Engineer: Which surface of the target does the binder cover?

Analyst: A largely hydrophobic helix face, the loop leading into it, and a neighbouring polar patch on the hydrogenase maturation peptidase HycI from unclassified Candidatus Latescibacteria. The effects I describe come from structure prediction, for shapes and outcomes alike, and real binding may differ.

Engineer: The target sequence is: MKFIRQVGLKMLEEVSGLLKKRLKGKRFGLIGVGNSFRMDDGAGPRLIELLAGKVSFPLVDASEVPENYSSWIIKKALDVVIFVDAVGFDGEPGEVRFIPIDDLMVSASSTHRLSLHFMIKYMKQQWSGEAILIGIQPARTDLENELSPAVGESVKRLAKIFIEIDSRVQ

The starting design, an 86-residue minibinder, is: SGAILRLRVKVGDKTIEVEADLEEILKGPEAIFRNAAKVVMMFIDEMRKAGISEEEIERALKRIVKEPMPKLIAAAMKELRRRRAQ

The two are predicted to dock like this:
């Protein structure tokens, strides 16, 4: 118990530190990916909802069609685009990781992640920015209409991190 | 009738073929990305049916996703622009 809690807290501190460093002086936007009606699969959209009206950088709830937003990324002249999605990587429920967008194994079982991968690859031919995927490990995806406690806590903590980044980096 | 695009990849001694509907692919840029993803998923399914090991499937997919699929997407985008410029 103690080791698991310590690892989870350390991971969120590392995510916060890396985001602050990578986003400093950058024009960035946040895109939530997922289905709001399917428990932890709604983590990305829920984060967007929590941030709406509270930050100055662009936000999008892309639902399950993140590949529709290539023109938006380019038109906003973003240096960094950040996607947040529920991703099963055999971690503890609510665990947060940076996921390489080029990693086929993360994307191979999901059409929207493959679509996103192809969109980013094509877009990079005319866009010099960086795409970051933040994955949140779901507990369950077929239970209630609410986020699981662990995923809900991680979404709230990510929201605080992005609010802090907006106030300090901007 | 709509045009059918036949796509083939070699995995070891086997040739795996899938079909795609060109009219669906060329409905717009987003459709191109979605259909490229569907083609990859169809290759996965056909490789499994052919008895190809999961390890070999992973290697083939990394190759397909990294080079042939981006080239196909670029070609489809070019063709879409030609049709819309008429």
């Amino acid at each position: 118990m103690k080791f698991i809690r310590q690892v989870g807290l350390k991971m969120l501190e590392e995510v916060s530190g890396l985001l602050k460093k990578r986003l400093k002086g950058k024009r960035f936007g946040l895109i939530g990916v997922g289905n709001s009606f399917r428990m932890d699969d709604g983590a990305g959209p829920r984060l967007i909802e929590l941030l709406a009206g509270k930050v100055s950088f662009p936000l999008v709830d892309a639902s399950e069609v993140p590949e529709n937003y290539s023109s938006w990324i380019i038109k906003k002249a973003l240096d960094v685009v950040i996607f947040v999605d529920a991703v099963g990587f055999d971690g503890e429920p609510g665990e947060v990781r940076f996921i390489p967008i080029d990693d086929l194994m993360v994307s191979a079982s999901s059409t929207h992640r493959l679509s996103l991968h192809f969109m980013i690859k094509y877009m990079k031919q005319q866009w010099s920015g960086e795409a970051i995927l933040i994955g949140i490990q779901p507990a369950r995806t077929d239970l209630e209409n609410e986020l699981s406690p662990a995923v809900g806590e991680s979404v709230k903590r990510l929201a605080k991190i992005f609010i802090e980044i907006d106030s300090r980096v901007q | 009738s709509g045009a059918i695009l036949r796509l083939r990849v070699k995995v070891g001694d086997k040739t795996i073929e899938v079909e795609a509907d060109l009219e669906e692919i060329l409905k717009g840029p987003e459709a191109i990305f979605r259909n490229a993803a569907k083609v990859v998923m169809m290759f996965i399914d056909e490789m499994r049916k052919a008895g190809i090991s999961e390890e070999e499937i992973e290697r083939a997919l990394k190759r397909i996703v990294k080079e042939p699929m981006p080239k196909l997407i670029a070609a489809a985008m070019k063709e879409l622009r030609r049709r819309r410029a008429q």

What does the first step, A74D, do?

Analyst: It brings a predicted gain and becomes the current lead. Ala74, on the binder's third helix, has no consistent contact with the target. Aspartate there accepts a hydrogen bond from the target's Gln125, plausibly securing the edge of the interface.

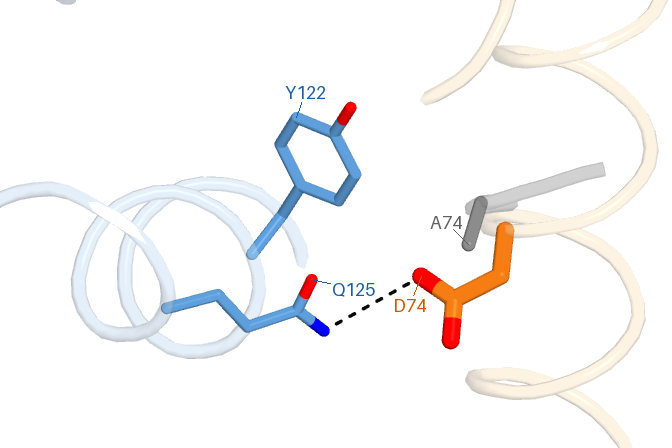
A74D near the target's Tyr122 and Gln125, with the old side chain gray, the new one orange and target residues blue. Only one of the repeated predictions is pictured each time, with dashes for its possible hydrogen bonds; the text follows the consensus of the predictions, so the two can differ.

Engineer: What about K62S, on the same helix?

Analyst: That is a predicted loss, so Lys62 stays. The lysine rests against the target's Val106, while serine makes no lasting contact. Lysine's long hydrocarbon stem can probably cover a nonpolar neighbour that serine is too short to reach.

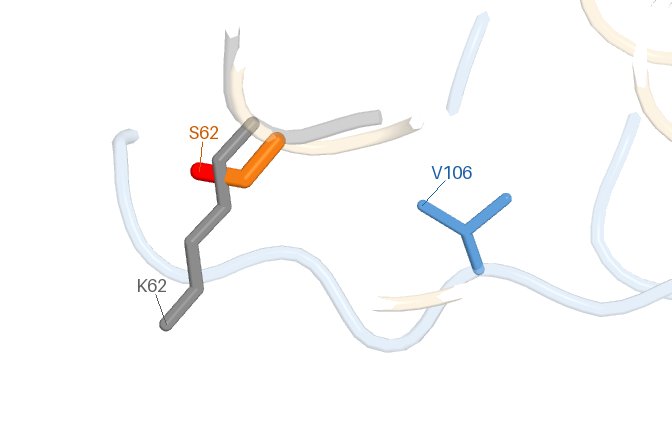
K62S beside the target's Val106.

Engineer: And E30G, on the second helix?

Analyst: The result is a predicted gain, and Gly30 joins the current lead. Glu30 lies against the target's Glu67 and Asn68, which glycine only grazes, and the binder's Arg34 now settles against Glu67. Removing a negative charge beside another may outweigh the contact given up.

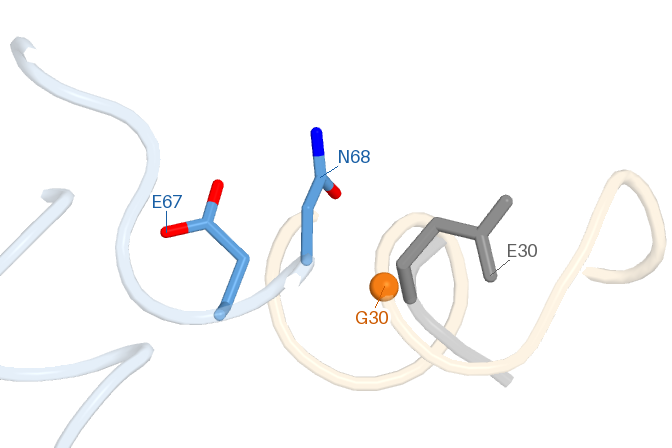
E30G with the target's Glu67 and Asn68.

Engineer: How does M41H fare?

Analyst: There is no appreciable predicted difference, and it isn't kept. Met41, further along the second helix, touches the target's Ala108 in the current lead. Histidine merely brushes Ala108, Ser110, Thr111 and Leu114, apparently gaining no firm hold.

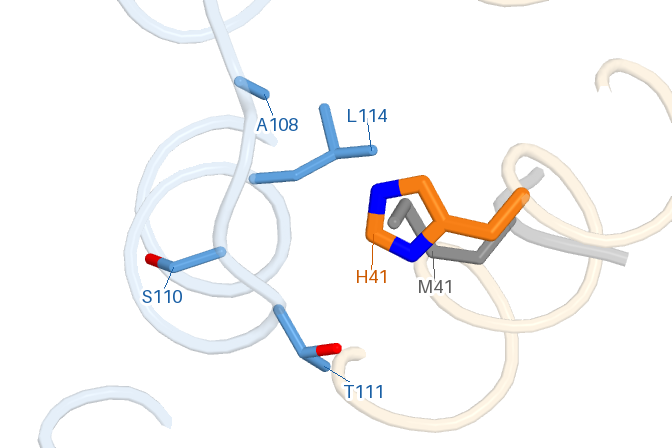
M41H among the target's Ala108, Ser110, Thr111 and Leu114.

Engineer: And the combination M41H/I44R/P68D?

Analyst: Together they yield a predicted gain, and all three carry forward. His41 now hydrogen-bonds to the backbone of the target's Ser109 and meets Ser110 and Thr111. Where Ile44 had no regular partner, arginine reaches the target's Ser107 and bonds to its backbone. Neither proline nor aspartate at binder position 68 holds a contact, though removing proline may relax the third helix. The binder's Glu58 also gains a bond to the target's Val106 backbone. Exposed loop backbone suits such polar partners, but no single change can take the credit.

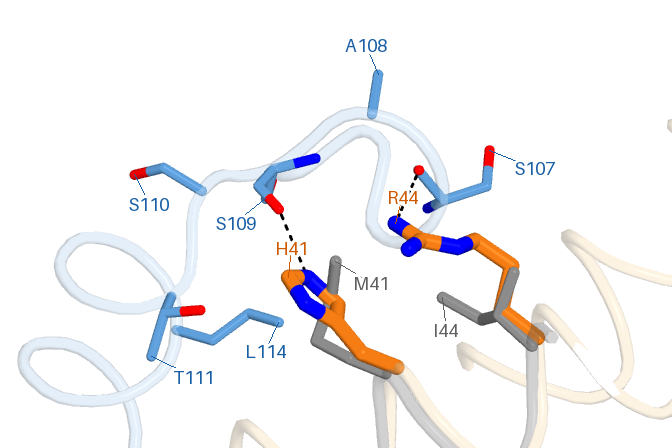
M41H and I44R along the target's Ser107 to Thr111 stretch and Leu114.

Engineer: What happens with R44A?

Analyst: The prediction stays level, and the current lead keeps Arg44. Alanine gives up the hold on the target's Ser107, while the binder's His41 adds a hydrogen bond to Thr111 and contact with Leu114. That may compensate, or the arginine's bond may contribute little.

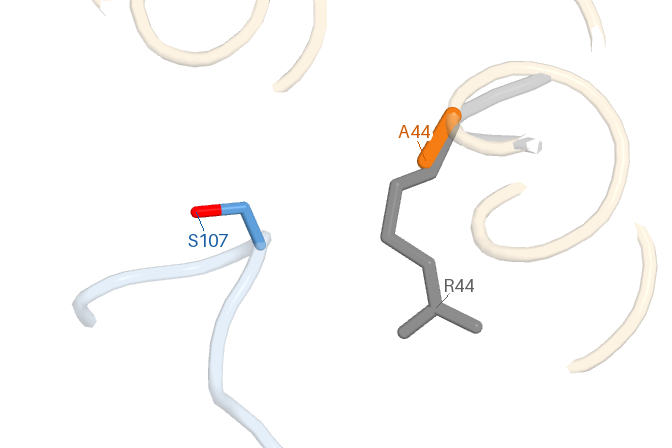
R44A beside the target's Ser107.

Engineer: What does F33Q do?

Analyst: It produces a predicted loss and is dropped. Phe33, on the second helix, nestles among the target's Glu67, Phe118, Met119 and Tyr122. Glutamine retains the others but loses Tyr122, and some of the binder's loop contacts slip. A polar amide seems a poor substitute for a ring in this largely hydrophobic site.

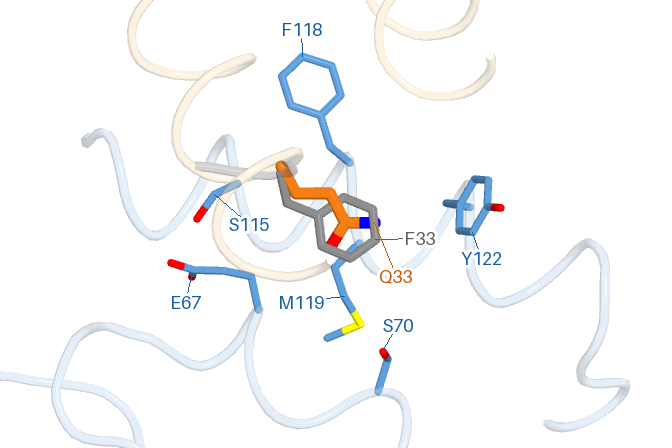
F33Q with the target's Glu67, Phe118, Met119 and Tyr122.

Engineer: And F33E/A37L/E58Q?

Analyst: Here the predicted loss is large, so none is kept. The binder can't be placed reliably, leaving the new contacts unknown. In the current lead, Phe33 fills its hydrophobic site, Ala37 sits against the target's Thr111 and Leu114, and Glu58 bonds to Val106 and Ser107. Charge near the target's Glu67, extra bulk and altered hydrogen bonding could each matter, but this step can't separate them.

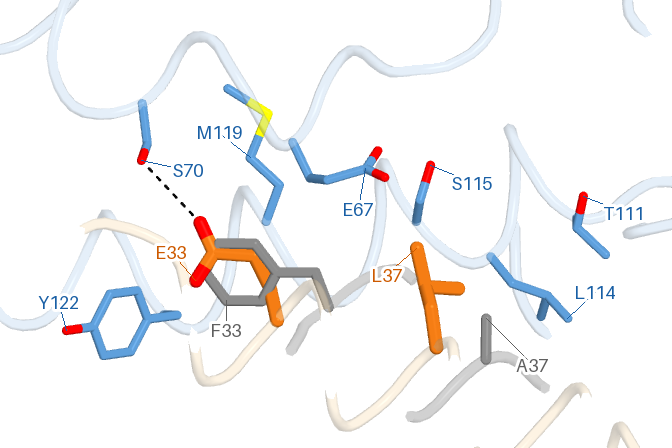
F33E and A37L near the target's Glu67, Thr111, Leu114, Met119 and Tyr122.

Engineer: How about M69I?

Analyst: It is neutral in the prediction, and Met69 remains. Both side chains lean from the third helix onto the target's Phe118, suggesting either hydrophobic shape serves. The binder's Asp74 loses its bond to Gln125 while His41 gains one to Thr111.

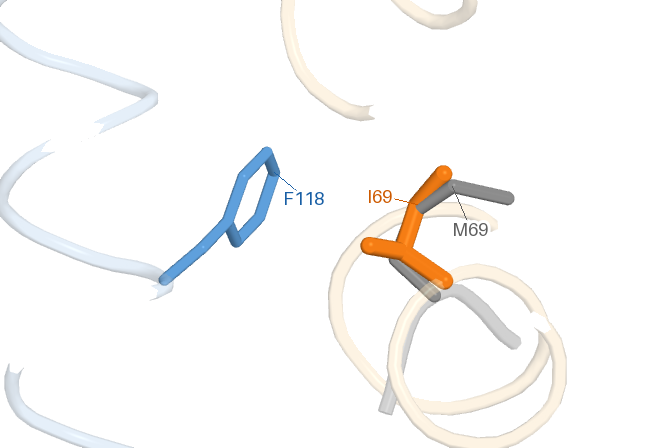
M69I against the target's Phe118.

Engineer: What comes of G30N/E58D/K62Q?

Analyst: A predicted loss, leaving the current lead as it is. Asn30 adds contact with the target's Asn68. Gln62 bonds to the backbone of Leu104, which the lysine only skims in this design. Asp58, however, scarcely reaches Ser107, whereas Glu58 contacts Met105 and Val106 and bonds to both the Val106 backbone and Ser107. The shorter acid is a plausible cause, though it isn't tested alone.

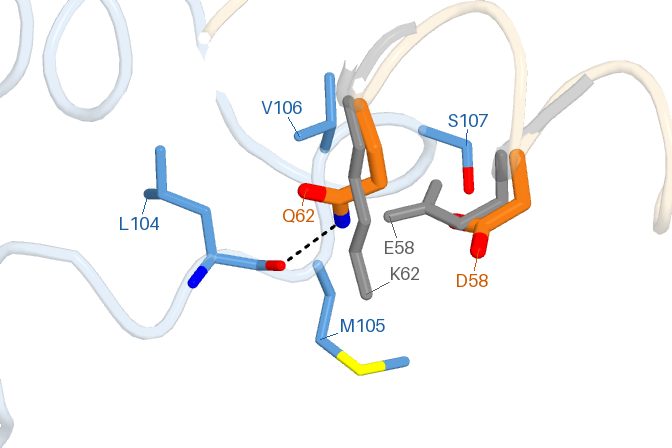
E58D and K62Q along the target's Leu104, Met105, Val106 and Ser107.

Engineer: And A37L by itself?

Analyst: It causes a large predicted loss and is discarded. Leucine touches the target's Thr111 and Leu114 just as alanine does, but the binder's His41 and Arg44 lose their bonds to the loop backbone. I infer that the extra bulk wedges the second helix away from the loop. This change could also be enough to explain the outcome of F33E/A37L/E58Q.

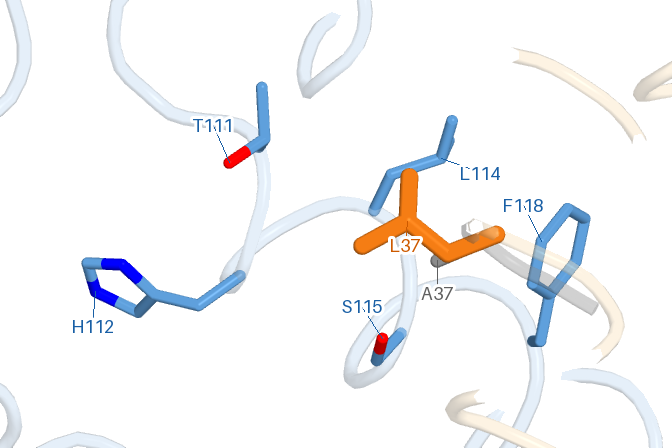
A37L among the target's Thr111, His112, Leu114, Ser115 and Phe118.

Engineer: What does G30E/H41M/D74A give?

Analyst: Restoring those starting residues gives a predicted loss, so the current lead stands. Glu30 is back beside the target's Glu67, and the binder's Arg34 fits less closely there. Met41 touches Ser109 and Leu114 but lacks histidine's backbone bond, and Ala74 can't bond to Gln125. This agrees with the earlier gains without showing each change's share.

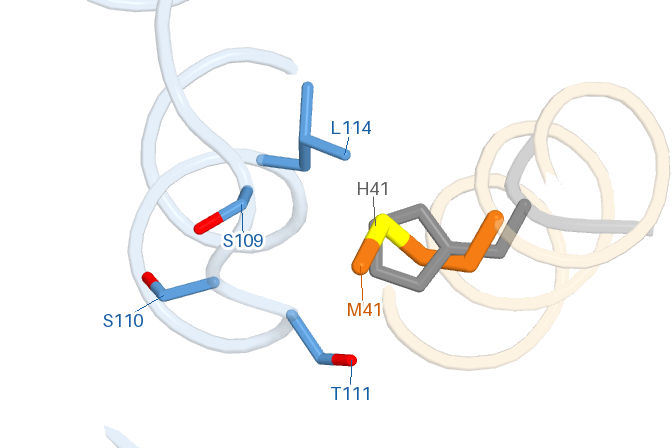
H41M with the target's Ser109, Ser110, Thr111 and Leu114.

Engineer: What about R34K?

Analyst: No clear predicted gain or loss follows, and Arg34 is retained. From the second helix, arginine forms a salt bridge with the target's Glu67 and a hydrogen bond with Asn68. Lysine still lies against Glu67 but makes neither bond. A positive charge nearby may be enough, although no uncharged residue is tried.

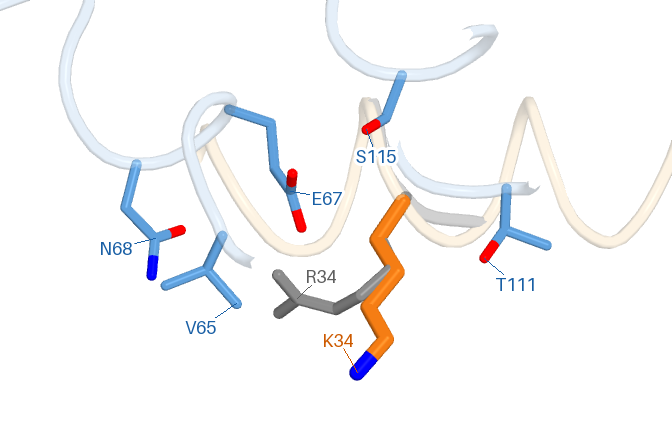
R34K near the target's Glu67 and Asn68.

Engineer: And F33L/R44E/V65T?

Analyst: That set is left behind after a predicted loss. Leu33 misses the target's Tyr122, and Glu44 loses Ser107. On the third helix, Thr65 keeps Phe118 and picks up Met105, but gives up valine's contacts with Val106 and His117. The binder's His41 also loses its bond to Ser109. Weaker hydrophobic cover and a looser loop could both contribute.

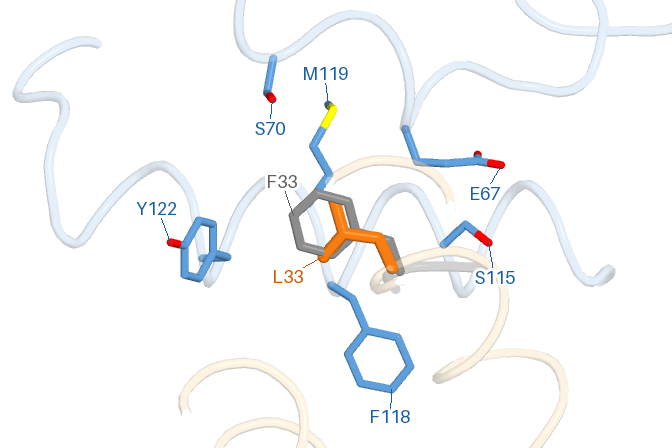
F33L among the target's Glu67, Phe118, Met119 and Tyr122.

Engineer: How does F33Y compare?

Analyst: The predicted outcome is essentially unchanged, so Phe33 stays. Tyrosine preserves phenylalanine's contacts, including the target's Tyr122, and adds Ser115. The ring appears to do the work, with the hydroxyl tolerated.

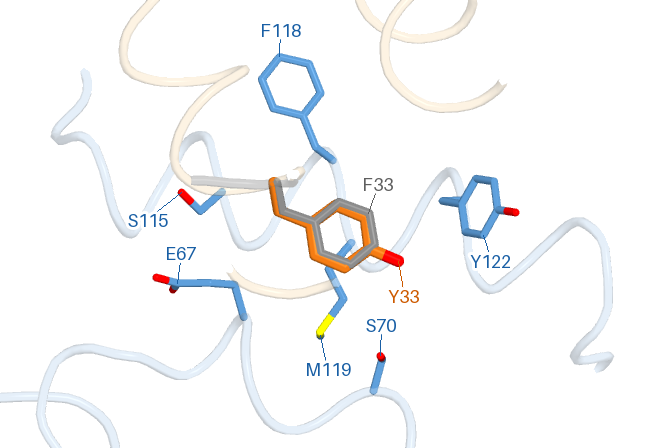
F33Y with the target's Glu67, Ser115, Phe118, Met119 and Tyr122.

Engineer: Which design is best overall?

Analyst: The one carrying E30G/M41H/I44R/P68D/A74D, a large predicted gain over the start with a confidently modelled interface. Its sequence is: SGAILRLRVKVGDKTIEVEADLEEILKGPGAIFRNAAKVVHMFRDEMRKAGISEEEIERALKRIVKEDMPKLIDAAMKELRRRRAQ

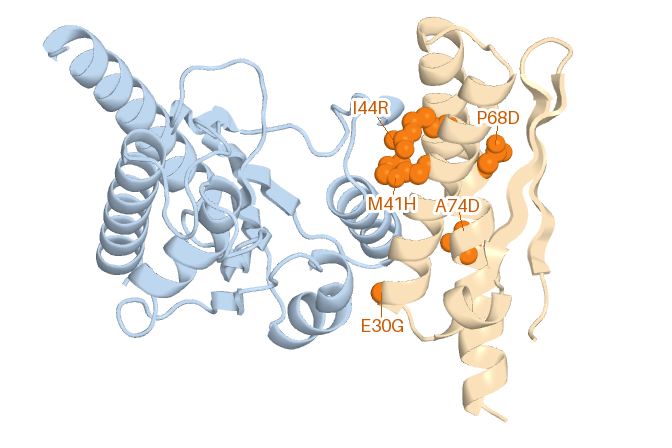
The final complex, with the target pale blue, the binder pale orange and side chains that differ from the start as orange spheres.

Engineer: So what does this target want from a binder?

Analyst: The predictions favor hydrophobic cover over the target's Leu114, Phe118, Met119 and Tyr122. Binder position 33 does best with an aromatic ring, phenylalanine or tyrosine, and position 37 with small alanine. Ala36, Val40, Val65, Ile73 and Met77 complete that cover, along with methionine or isoleucine at 69.

Around it, they favor polar partners. The binder's Asp74 pairs with the target's Gln125, and arginine or lysine at 34 sits by Glu67, with glycine at 30. Along the target's loop, the binder's Glu58 and His41 bond to the backbone, though their support comes only from combined changes. Arg44 bonds there too but appears dispensable.

The changes to avoid, on these predictions, are bulk at 37 above all, then losing the ring at 33, placing an acid at 30 beside the target's Glu67, and shortening Lys62 to serine.